The site on large ribosomal subunit protein uL23 from Candidatus Gottesmanbacteria posed a mixed chemical problem: an antibody Fv had to accommodate a helix bearing charged and polar side chains alongside exposed hydrophobic residues. All structures and binding effects here were model predictions, and experiments might show otherwise.

Target sequence: MKNSVIVVRPIISERSLSDAQKGVFTFEVVKNATKGKAASEISRLFNVKVTGITSQIVKGKTRFAGRKRIKVRQPDIKKVRVTLTKGQTITLFEVGQTA

Starting Fv: VH: QVQLQQSAAELARPGASVKMSCKASGYDFTGHAMHWVKQRPGQGLEWIGYINPLFDVIEYNQNFKDKTTLTADKSSSTAYMQLNSLTSEDSAVYYCARMQGISHRYYWGQGTLVTVSA VL: DIVLTQSPASLAVSLGQRATISCRASESVKYQRRNLLNWFQQTPGQPPKLLIYGASNLASGVPARFSGSGSGTDFSLNIHPMEEDDTAMYFCQQPYSSSITFGGGTKLEIK

Structure prediction before any mutation:
């Protein structure tokens, strides 16, 4: 039975935390999710109203892994950036950064 | 306060259709999914699906996809569920509910009883 | 779909004693270190009432004799001490998946 979780994880980085202070929240979603579906699921999971969403595919990088340094290409991911109704936030991004 | 007011009980014959309503108040109807749940007498709870009026997103339990139609009217803050091709197996109480994945608060309507008899 | 298996299906407990109901999920319901597993109480003729959310968090207005525990796939609801008002049906529910599911229910009665 396949897991139907559409919002895979929050993307936590220096940039995404900075964006969160400006009201923009960044997530990895399953590649086949439409923007409407992703927005609905973020709203459901975090009890917020999504007012805007954009998406992009982030190409996987090639790196070398293990002691033998085998060449590995990481999978592509689908990233969405959402904005919320004024005054709402998603607390997963509260590990804030200095401005 | 959040309130979900459901329509009155329905008595229907096999093969007919019924459409019930769930009127929401006390929150922004367009920002949240409305869920529907079936409970036959003495039985457990069975999730039917949800509709989120934002972006018109609808999800169905696969078992109800051909039985039910979910709609919403944003101007009246009312969600609707239609049951088609009624059989005795459709006799149940149907709840609308606002459910959240992480929230400690959710709200249920009072239920609409549907009775299907020959 | 994520199947929730409750046990026992029926349980009779003496006043003042401990009642324990288990719920096992067919897949983990842990999202970002949070266990998305709720417990509901339902008395006849009423809609379900939230008791526990996030596996172990007590809902507002629920007596402290109710508690929840577990992680990932295995969860328990405990009631101690058992009181007359606790006679009801109890359901677990996972809101982890967009395809929400409920456990089959446990009927709890005074012995």
């Amino acid at each position: 039975m396949k897991n139907s979780v559409i919002v895979v994880r929050p993307i936590i980085s220096e940039r995404s935390l900075s964006d969160a202070q400006k009201g923009v929240f960044t997530f990895e979603v399953v590649k086949n999710a439409t923007k409407g579906k992703a927005a609905s699921e973020i709203s459901r999971l975090f009890n917020v109203k999504v007012t805007g969403i954009t998406s992009q595919i982030v190409k996987g990088k090639t790196r070398f892994a293990g002691r033998k340094r085998i060449k590995v290409r990481q999978p592509d991911i689908k990233k969405v950036r959402v904005t919320l109704t004024k005054g709402q936030t998603i607390t997963l991004f509260e590990v804030g950064q200095t401005a | 306060q959040v309130q979900l007011q459901q329509s009155a009980a329905e008595l229907a014959r096999p093969g007919a259709s019924v459409k019930m309503s769930c009127k929401a108040s006390g929150y922004d109807f367009t920002g949240h999914a409305m869920h529907w749940v079936k409970q036959r007498p003495g039985q457990g709870l069975e999730w039917i699906g949800y509709i989120n009026p934002l972006f018109d997103v609808i999800e169905y339990n696969q078992n109800f996809k051909d039985k039910t139609t979910l709609t919403a009217d944003k101007s009246s803050s009312t969600a609707y569920m239609q049951l088609n091709s009624l059989t005795s197996e459709d006799s149940a109480v149907y709840y609308c509910a606002r459910m959240q994945g992480i929230s400690h608060r959710y709200y249920w309507g009072q239920g609409t009883l549907v009775t299907v008899s020959a | 779909d994520i199947v929730l298996t409750q046990s026992p299906a029926s349980l009779a407990v003496s006043l003042g004693q401990r009642a324990t109901i288990s719920c096992r999920a067919s897949e983990s319901v842990k999202y970002q270190r949070r266990n998305l597993l709720n417990w509901f109480q339902q008395t006849p003729g009423q809609p379900p009432k939230l008791l526990i959310y996030g596996a172990s968090n007590l809902a507002s207005g629920v007596p402290a004799r109710f508690s929840g525990s577990g992680s990932g796939t295995d969860f328990s609801l405990n009631i101690h001490p058992m009181e007359e008002d606790d006679t009801a049906m109890y359901f677990c529910q996972q809101p982890y998946s967009s395809s929400i599911t409920f456990g089959g229910g446990t009927k709890l009665e005074i012995k």

Numbering ran sequentially along each chain. Binder residues carry VH or VL; all others belong to the target. Each candidate was built on, and compared with, the baseline, the best design up to that point.

## Candidate 1

VH H35W and VL S97E replaced residues that only grazed the target, VH His35 at Arg44 and VL Ser97 at Ser4 and Arg44. Predicted binding was much weaker, and no reliable complex emerged. Added bulk or charge may have been responsible, but the edits were not separated.

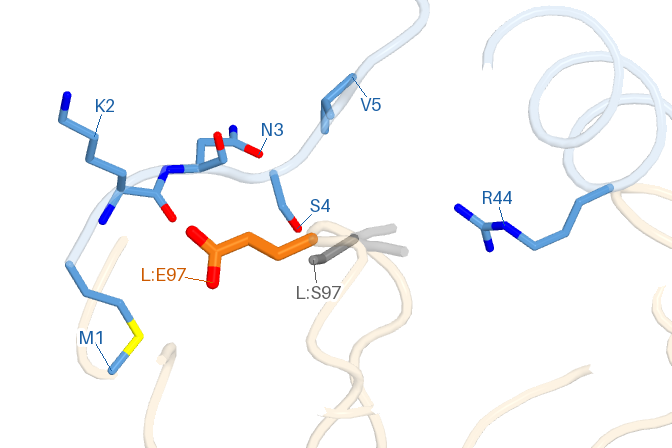
VL S97E overlaid on the baseline pose near Ser4, Val5 and Arg44, with the old side chain gray, the new one orange and target residues blue. Here and below, any dashes link polar atoms that lie close in one sampled model; a bond that most other predictions lack is treated as absent in the text.

## Candidate 2

VL Y31F removed the hydroxyl from a CDR-L1 tyrosine that lay against Val5 and Phe46 and hydrogen-bonded to the Val7 backbone. The modelled interface improved, making this the baseline. VL Phe31 rested on Val7 and Phe46, while VL Ser97 and VL Ser98 gained contacts with Ser4. A wholly nonpolar ring probably suited this hydrophobic patch better.

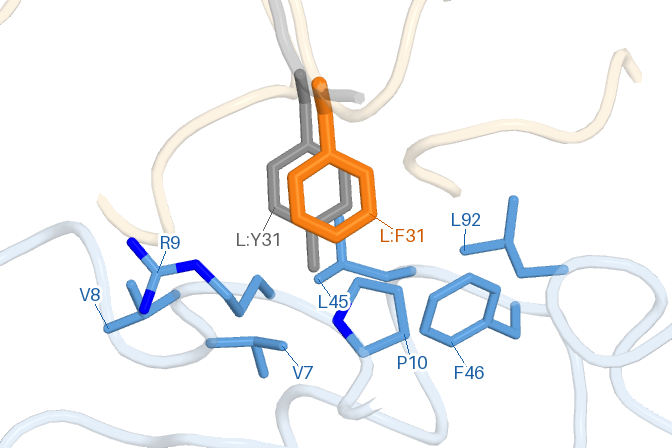
VL Y31F near Val7, Leu45 and Phe46.

## Candidate 3

VH F55I and R98L were combined with VL S99N and I100Y. VH Phe55 had covered Gly36 and Ala39, and VH Arg98 had hydrogen-bonded to Asn47; VL Ser99 and VL Ile100 had brushed Ser4 and Arg44, respectively. The candidate greatly underperformed in silico and could not be placed with confidence. Losing the ring or the hydrogen bond could have contributed.

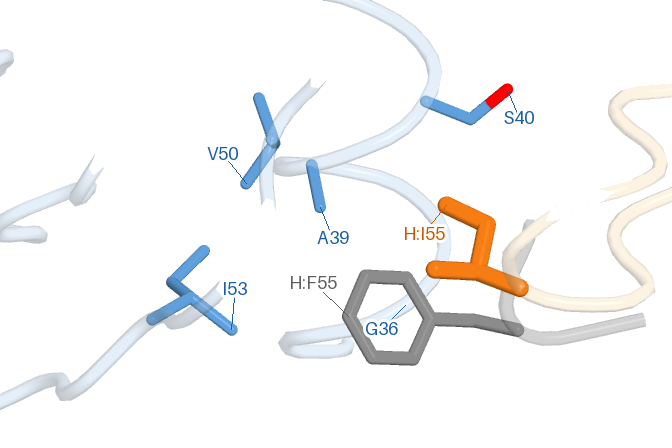
VH F55I near Gly36, Ala39, Ser40 and Val50.

## Candidate 4

VH Y50F and VL S98I each removed a hydroxyl. VH Tyr50 had hydrogen-bonded to Glu41 in the starting design, while VL Ser98 touched Glu41 and hydrogen-bonded to the Ser4 backbone. The pair was predicted to diminish binding sharply, leaving the binding mode uncertain. One or both hydroxyls plausibly mattered beside the acidic Glu41.

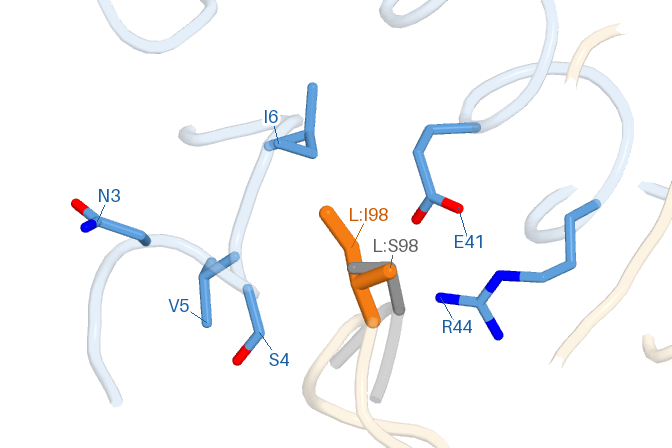
VL S98I overlaid on the baseline pose near Ser4, Glu41 and Arg44.

## Candidate 5

VH A33Q lengthened a CDR-H1 residue with no persistent target contact. The modelled interface deteriorated severely. With no dependable structure, contacts offered no explanation; glutamine may have fitted poorly among these particular neighbors.

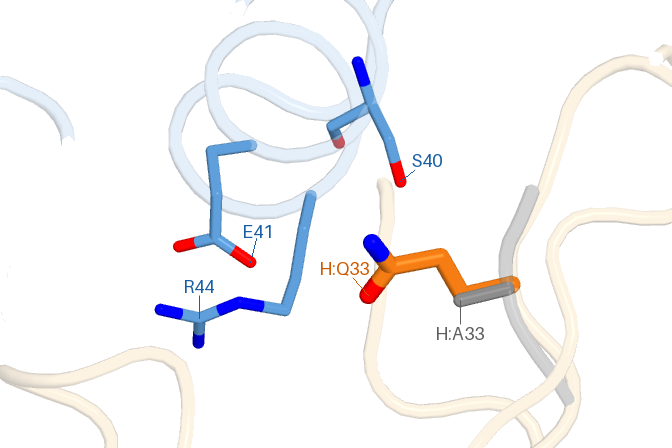
VH A33Q overlaid on the baseline pose near Ser40, Glu41 and Arg44.

## Candidate 6

VH N52I and I102F altered an asparagine hydrogen-bonded to Ser40 and an isoleucine that touched Phe46 and bonded backbone to backbone with Leu45. Predicted binding was far weaker, with no well-defined complex. Either lost polarity beside Ser40 or crowding near Phe46 was a possible cause.

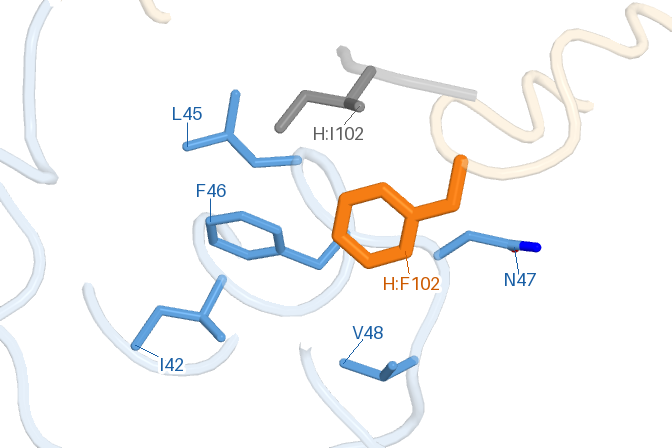
VH I102F overlaid on the baseline pose near Leu45, Phe46 and Asn47.

## Candidate 7

VL I100Y, now alone, replaced the CDR-L3 isoleucine that skimmed Arg44. It underperformed in silico. The tyrosine lay against Arg44 and hydrogen-bonded to it, but VL Ser97 lost contacts with Ser4 and Arg44, and VL Ser98 lost a hydrogen bond to Ser4. Accommodating the ring apparently cost the loop more than it gained.

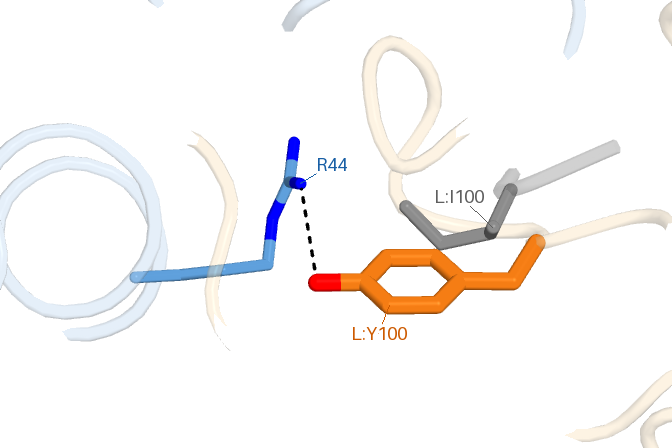
VL I100Y beside Arg44.

## Candidate 8

VL Q32L changed a CDR-L1 glutamine that touched Pro10 and Leu92. The edit was predicted to diminish binding. Leucine kept only Pro10, and although VL Phe31 gained Leu45, VL Ser98 lost Glu41. The shorter side chain probably lacked the reach for Leu92.

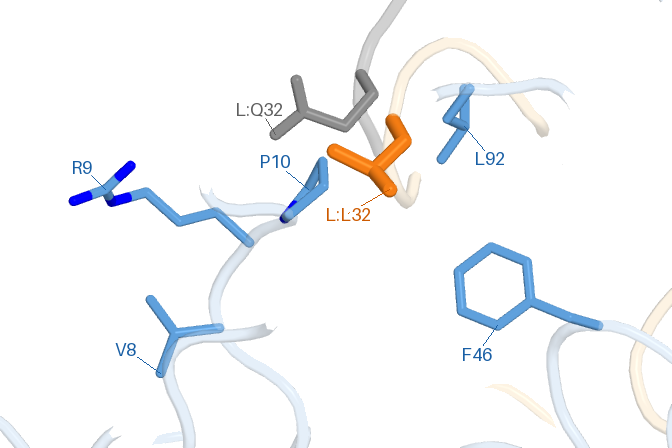
VL Q32L near Pro10 and Leu92.

## Candidate 9

VL P95T replaced a CDR-L3 proline whose backbone hydrogen-bonded to Arg44. The modelled interface deteriorated markedly. That bond survived and VH Tyr50 gained one to Ser40, but contacts were lost between VH Arg98 and Asn47, VL Phe31 and Val7, and VL Ser97 and Ser4. Proline's rigidity may have organized the loop and its surroundings.

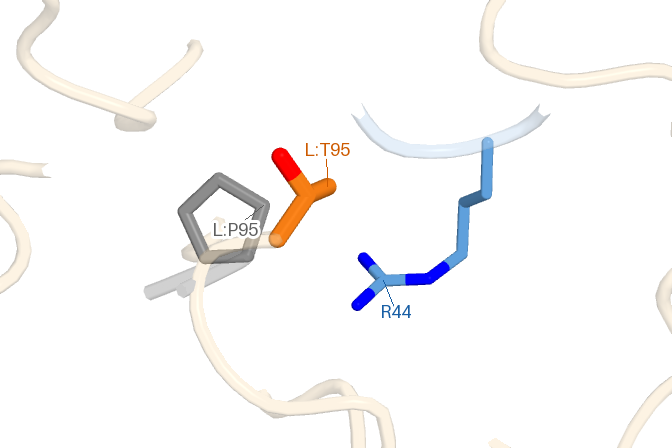
VL P95T beside Arg44.

## Candidate 10

VH A33Q and N52D were combined with VL K30I and I100Y. VH Ala33 and VL Lys30 had lacked stable contacts, VH Asn52 had hydrogen-bonded to Ser40, and VL Ile100 had grazed Arg44. The combination outperformed the baseline in silico and replaced it.

VH Gln33 hydrogen-bonded to Ser40 and Glu41 and leaned on Arg44, which VL Tyr100 also touched and hydrogen-bonded. VH Asp52 retained the Ser40 bond, VL Ile30 stayed off the target, and the VH Arg98 bond to Asn47 disappeared. Since VH A33Q and VL I100Y had each been unfavorable alone, their effects seemed to depend on context, perhaps on enclosing Arg44 together. No single edit could be credited.

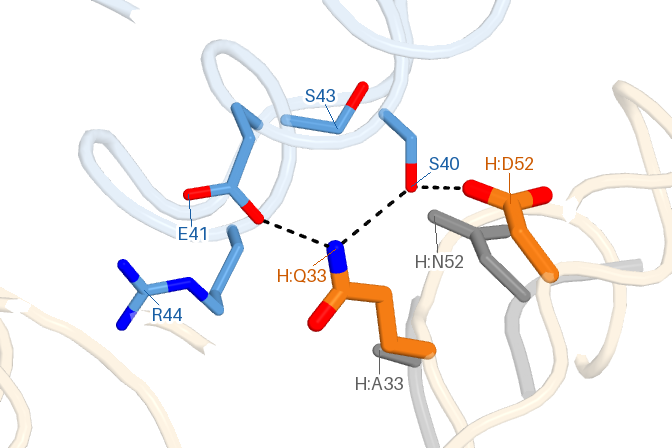
VH A33Q and N52D near Ser40, Glu41 and Arg44.

## Candidate 11

VH Q100D shortened a glutamine hydrogen-bonded to Asn47, and VL Q32Y replaced the glutamine against Pro10 and Leu92. Together they were predicted to boost binding, and both were carried forward. VL Tyr32 kept those neighbors and reached Ile12, while VL Phe31 added Arg9 and Pro10. VH Asp100 still touched Asn47, with VH Arg98 now supplying the hydrogen bond. Broader aromatic coverage was a plausible reason, although neither edit was isolated.

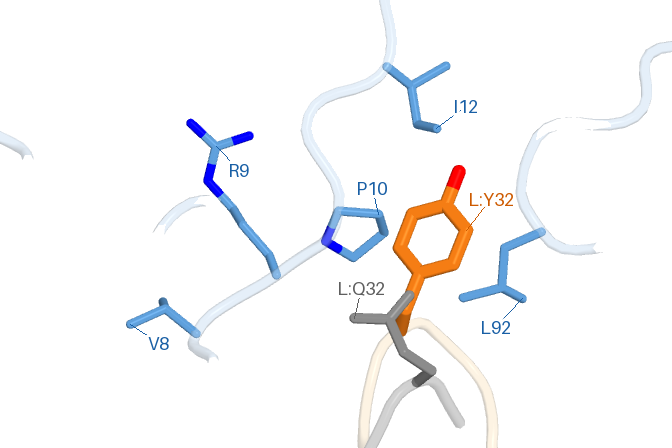
VL Q32Y near Pro10, Ile12 and Leu92.

## Candidate 12

VH D52N restored the original residue in place of the aspartate hydrogen-bonded to Ser40. Predicted binding was essentially unchanged, and the baseline kept aspartate. Asparagine made the same bond, and added contacts elsewhere with Asn47, Val48 and Lys49 brought no evident benefit. Hydrogen bonding, rather than charge, appeared to matter here.

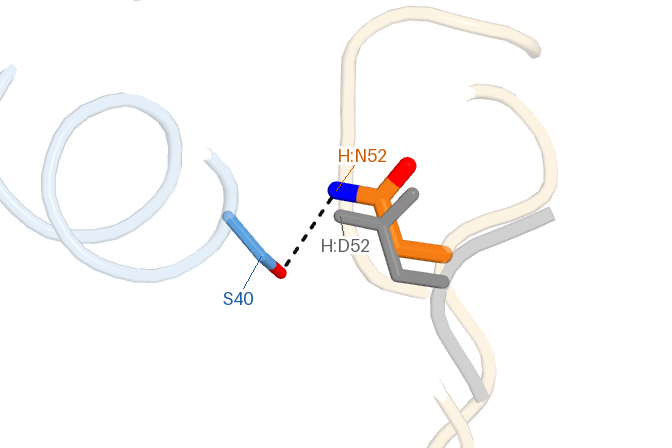
VH D52N beside Ser40.

## Candidate 13

VH D28W, L54W and M99Q accompanied VL S98Y. VH Asp28 had formed a salt bridge with Lys49, which VH Leu54 also touched, and VH Met99 had brushed Arg44. VL Ser98 had hydrogen-bonded to Glu41 and contacted Arg44. The candidate performed comparably in silico and was not adopted.

Both tryptophans lay against Lys49, VH Gln99 remained marginal, and VL Tyr98 spread across Ser4, Ile6, Lys37, Glu41 and Arg44. The extra packing may have been offset by losing the salt bridge, the Glu41 hydrogen bond and the VH Thr30 bond to Lys49.

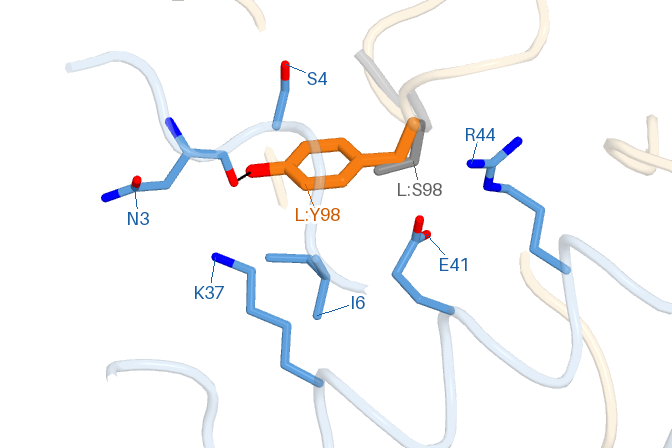
VL S98Y near Ser4, Ile6, Lys37, Glu41 and Arg44.

## Candidate 14

VH F55I, alone this time, replaced the CDR-H2 ring covering Gly36, Ala39, Ser40 and Val50. Predicted binding was much weaker. Of these, isoleucine reached only Gly36, and a new VH His32 bond to Asn47 did not compensate. The small helix residues probably left a shallow surface better filled by a flat ring.

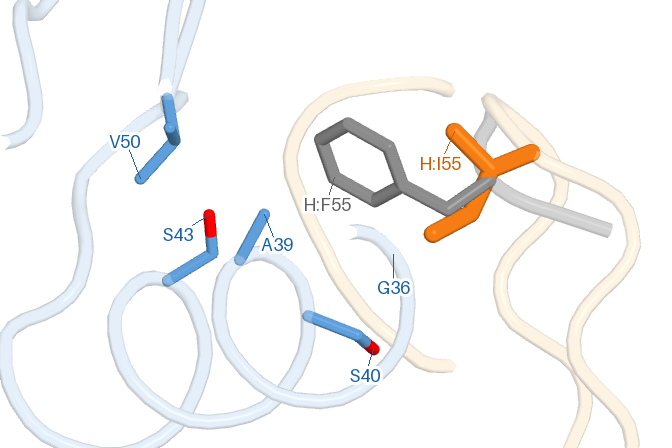
VH F55I near Gly36, Ala39, Ser40 and Val50.

## Candidate 15

VH Q33F, D52A, D100E and I102M were made together. VH Gln33 had hydrogen-bonded to Ser40 and Glu41, and VH Asp52 to Ser40; VH Asp100 had touched Asn47, and VH Ile102 had lain against Leu45 and Phe46. The modelled interface deteriorated greatly.

VH Phe33 contacted Ser40, Ser43 and Arg44 without hydrogen bonds, VH Ala52 and VH Glu100 made only glancing contact, and VH Met102 preserved its predecessor's interactions. VH Tyr50 gained a bond to Glu41, but bonds to Lys49 and Asn47 vanished elsewhere. Stripping polar partners from Ser40 was a likely, though unisolated, cause.

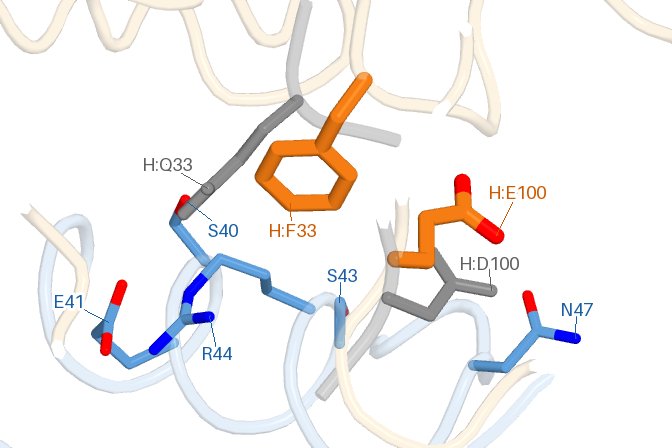
VH Q33F and D100E near Ser40, Glu41, Arg44 and Asn47.

## Design and site preferences

Candidate 11 was the best overall, with a confidently modelled interface and far stronger predicted binding than the start. It carried VH A33Q, N52D and Q100D, and VL Y31F, K30I, Q32Y and I100Y.

Final Fv: VH: QVQLQQSAAELARPGASVKMSCKASGYDFTGHQMHWVKQRPGQGLEWIGYIDPLFDVIEYNQNFKDKTTLTADKSSSTAYMQLNSLTSEDSAVYYCARMDGISHRYYWGQGTLVTVSA VL: DIVLTQSPASLAVSLGQRATISCRASESVIFYRRNLLNWFQQTPGQPPKLLIYGASNLASGVPARFSGSGSGTDFSLNIHPMEEDDTAMYFCQQPYSSSYTFGGGTKLEIK

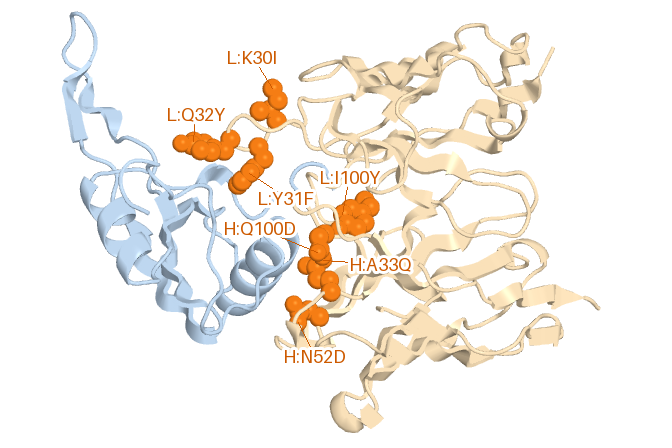
The final complex, with the target pale blue, the binder pale orange and side chains differing from the start as orange spheres.

The predictions favored aromatic rings on the nonpolar patches: VL Phe31 at Val7, Leu45 and Phe46, VL Tyr32 across Pro10, Ile12 and Leu92, and VH Phe55 over Gly36 and Ala39. Ser40 and Glu41 suited hydrogen-bonding partners, with aspartate or asparagine at VH 52 and glutamine at VH 33. Arg44 was held by backbone bonds from VH Gly101, VL Pro95 and VL Tyr96, and flanked by VH Gln33 and VL Tyr100, which were favorable only within a combination. VH Asp28 and VH Glu59 supplied salt bridges to Lys49 and Lys37, though the former seemed replaceable.

The predictions disfavored smaller aliphatic residues at VH 55 and VL 32, threonine in place of VL Pro95, and combinations that removed the polar group facing Ser40. Additional contacts were not enough where existing ones were lost.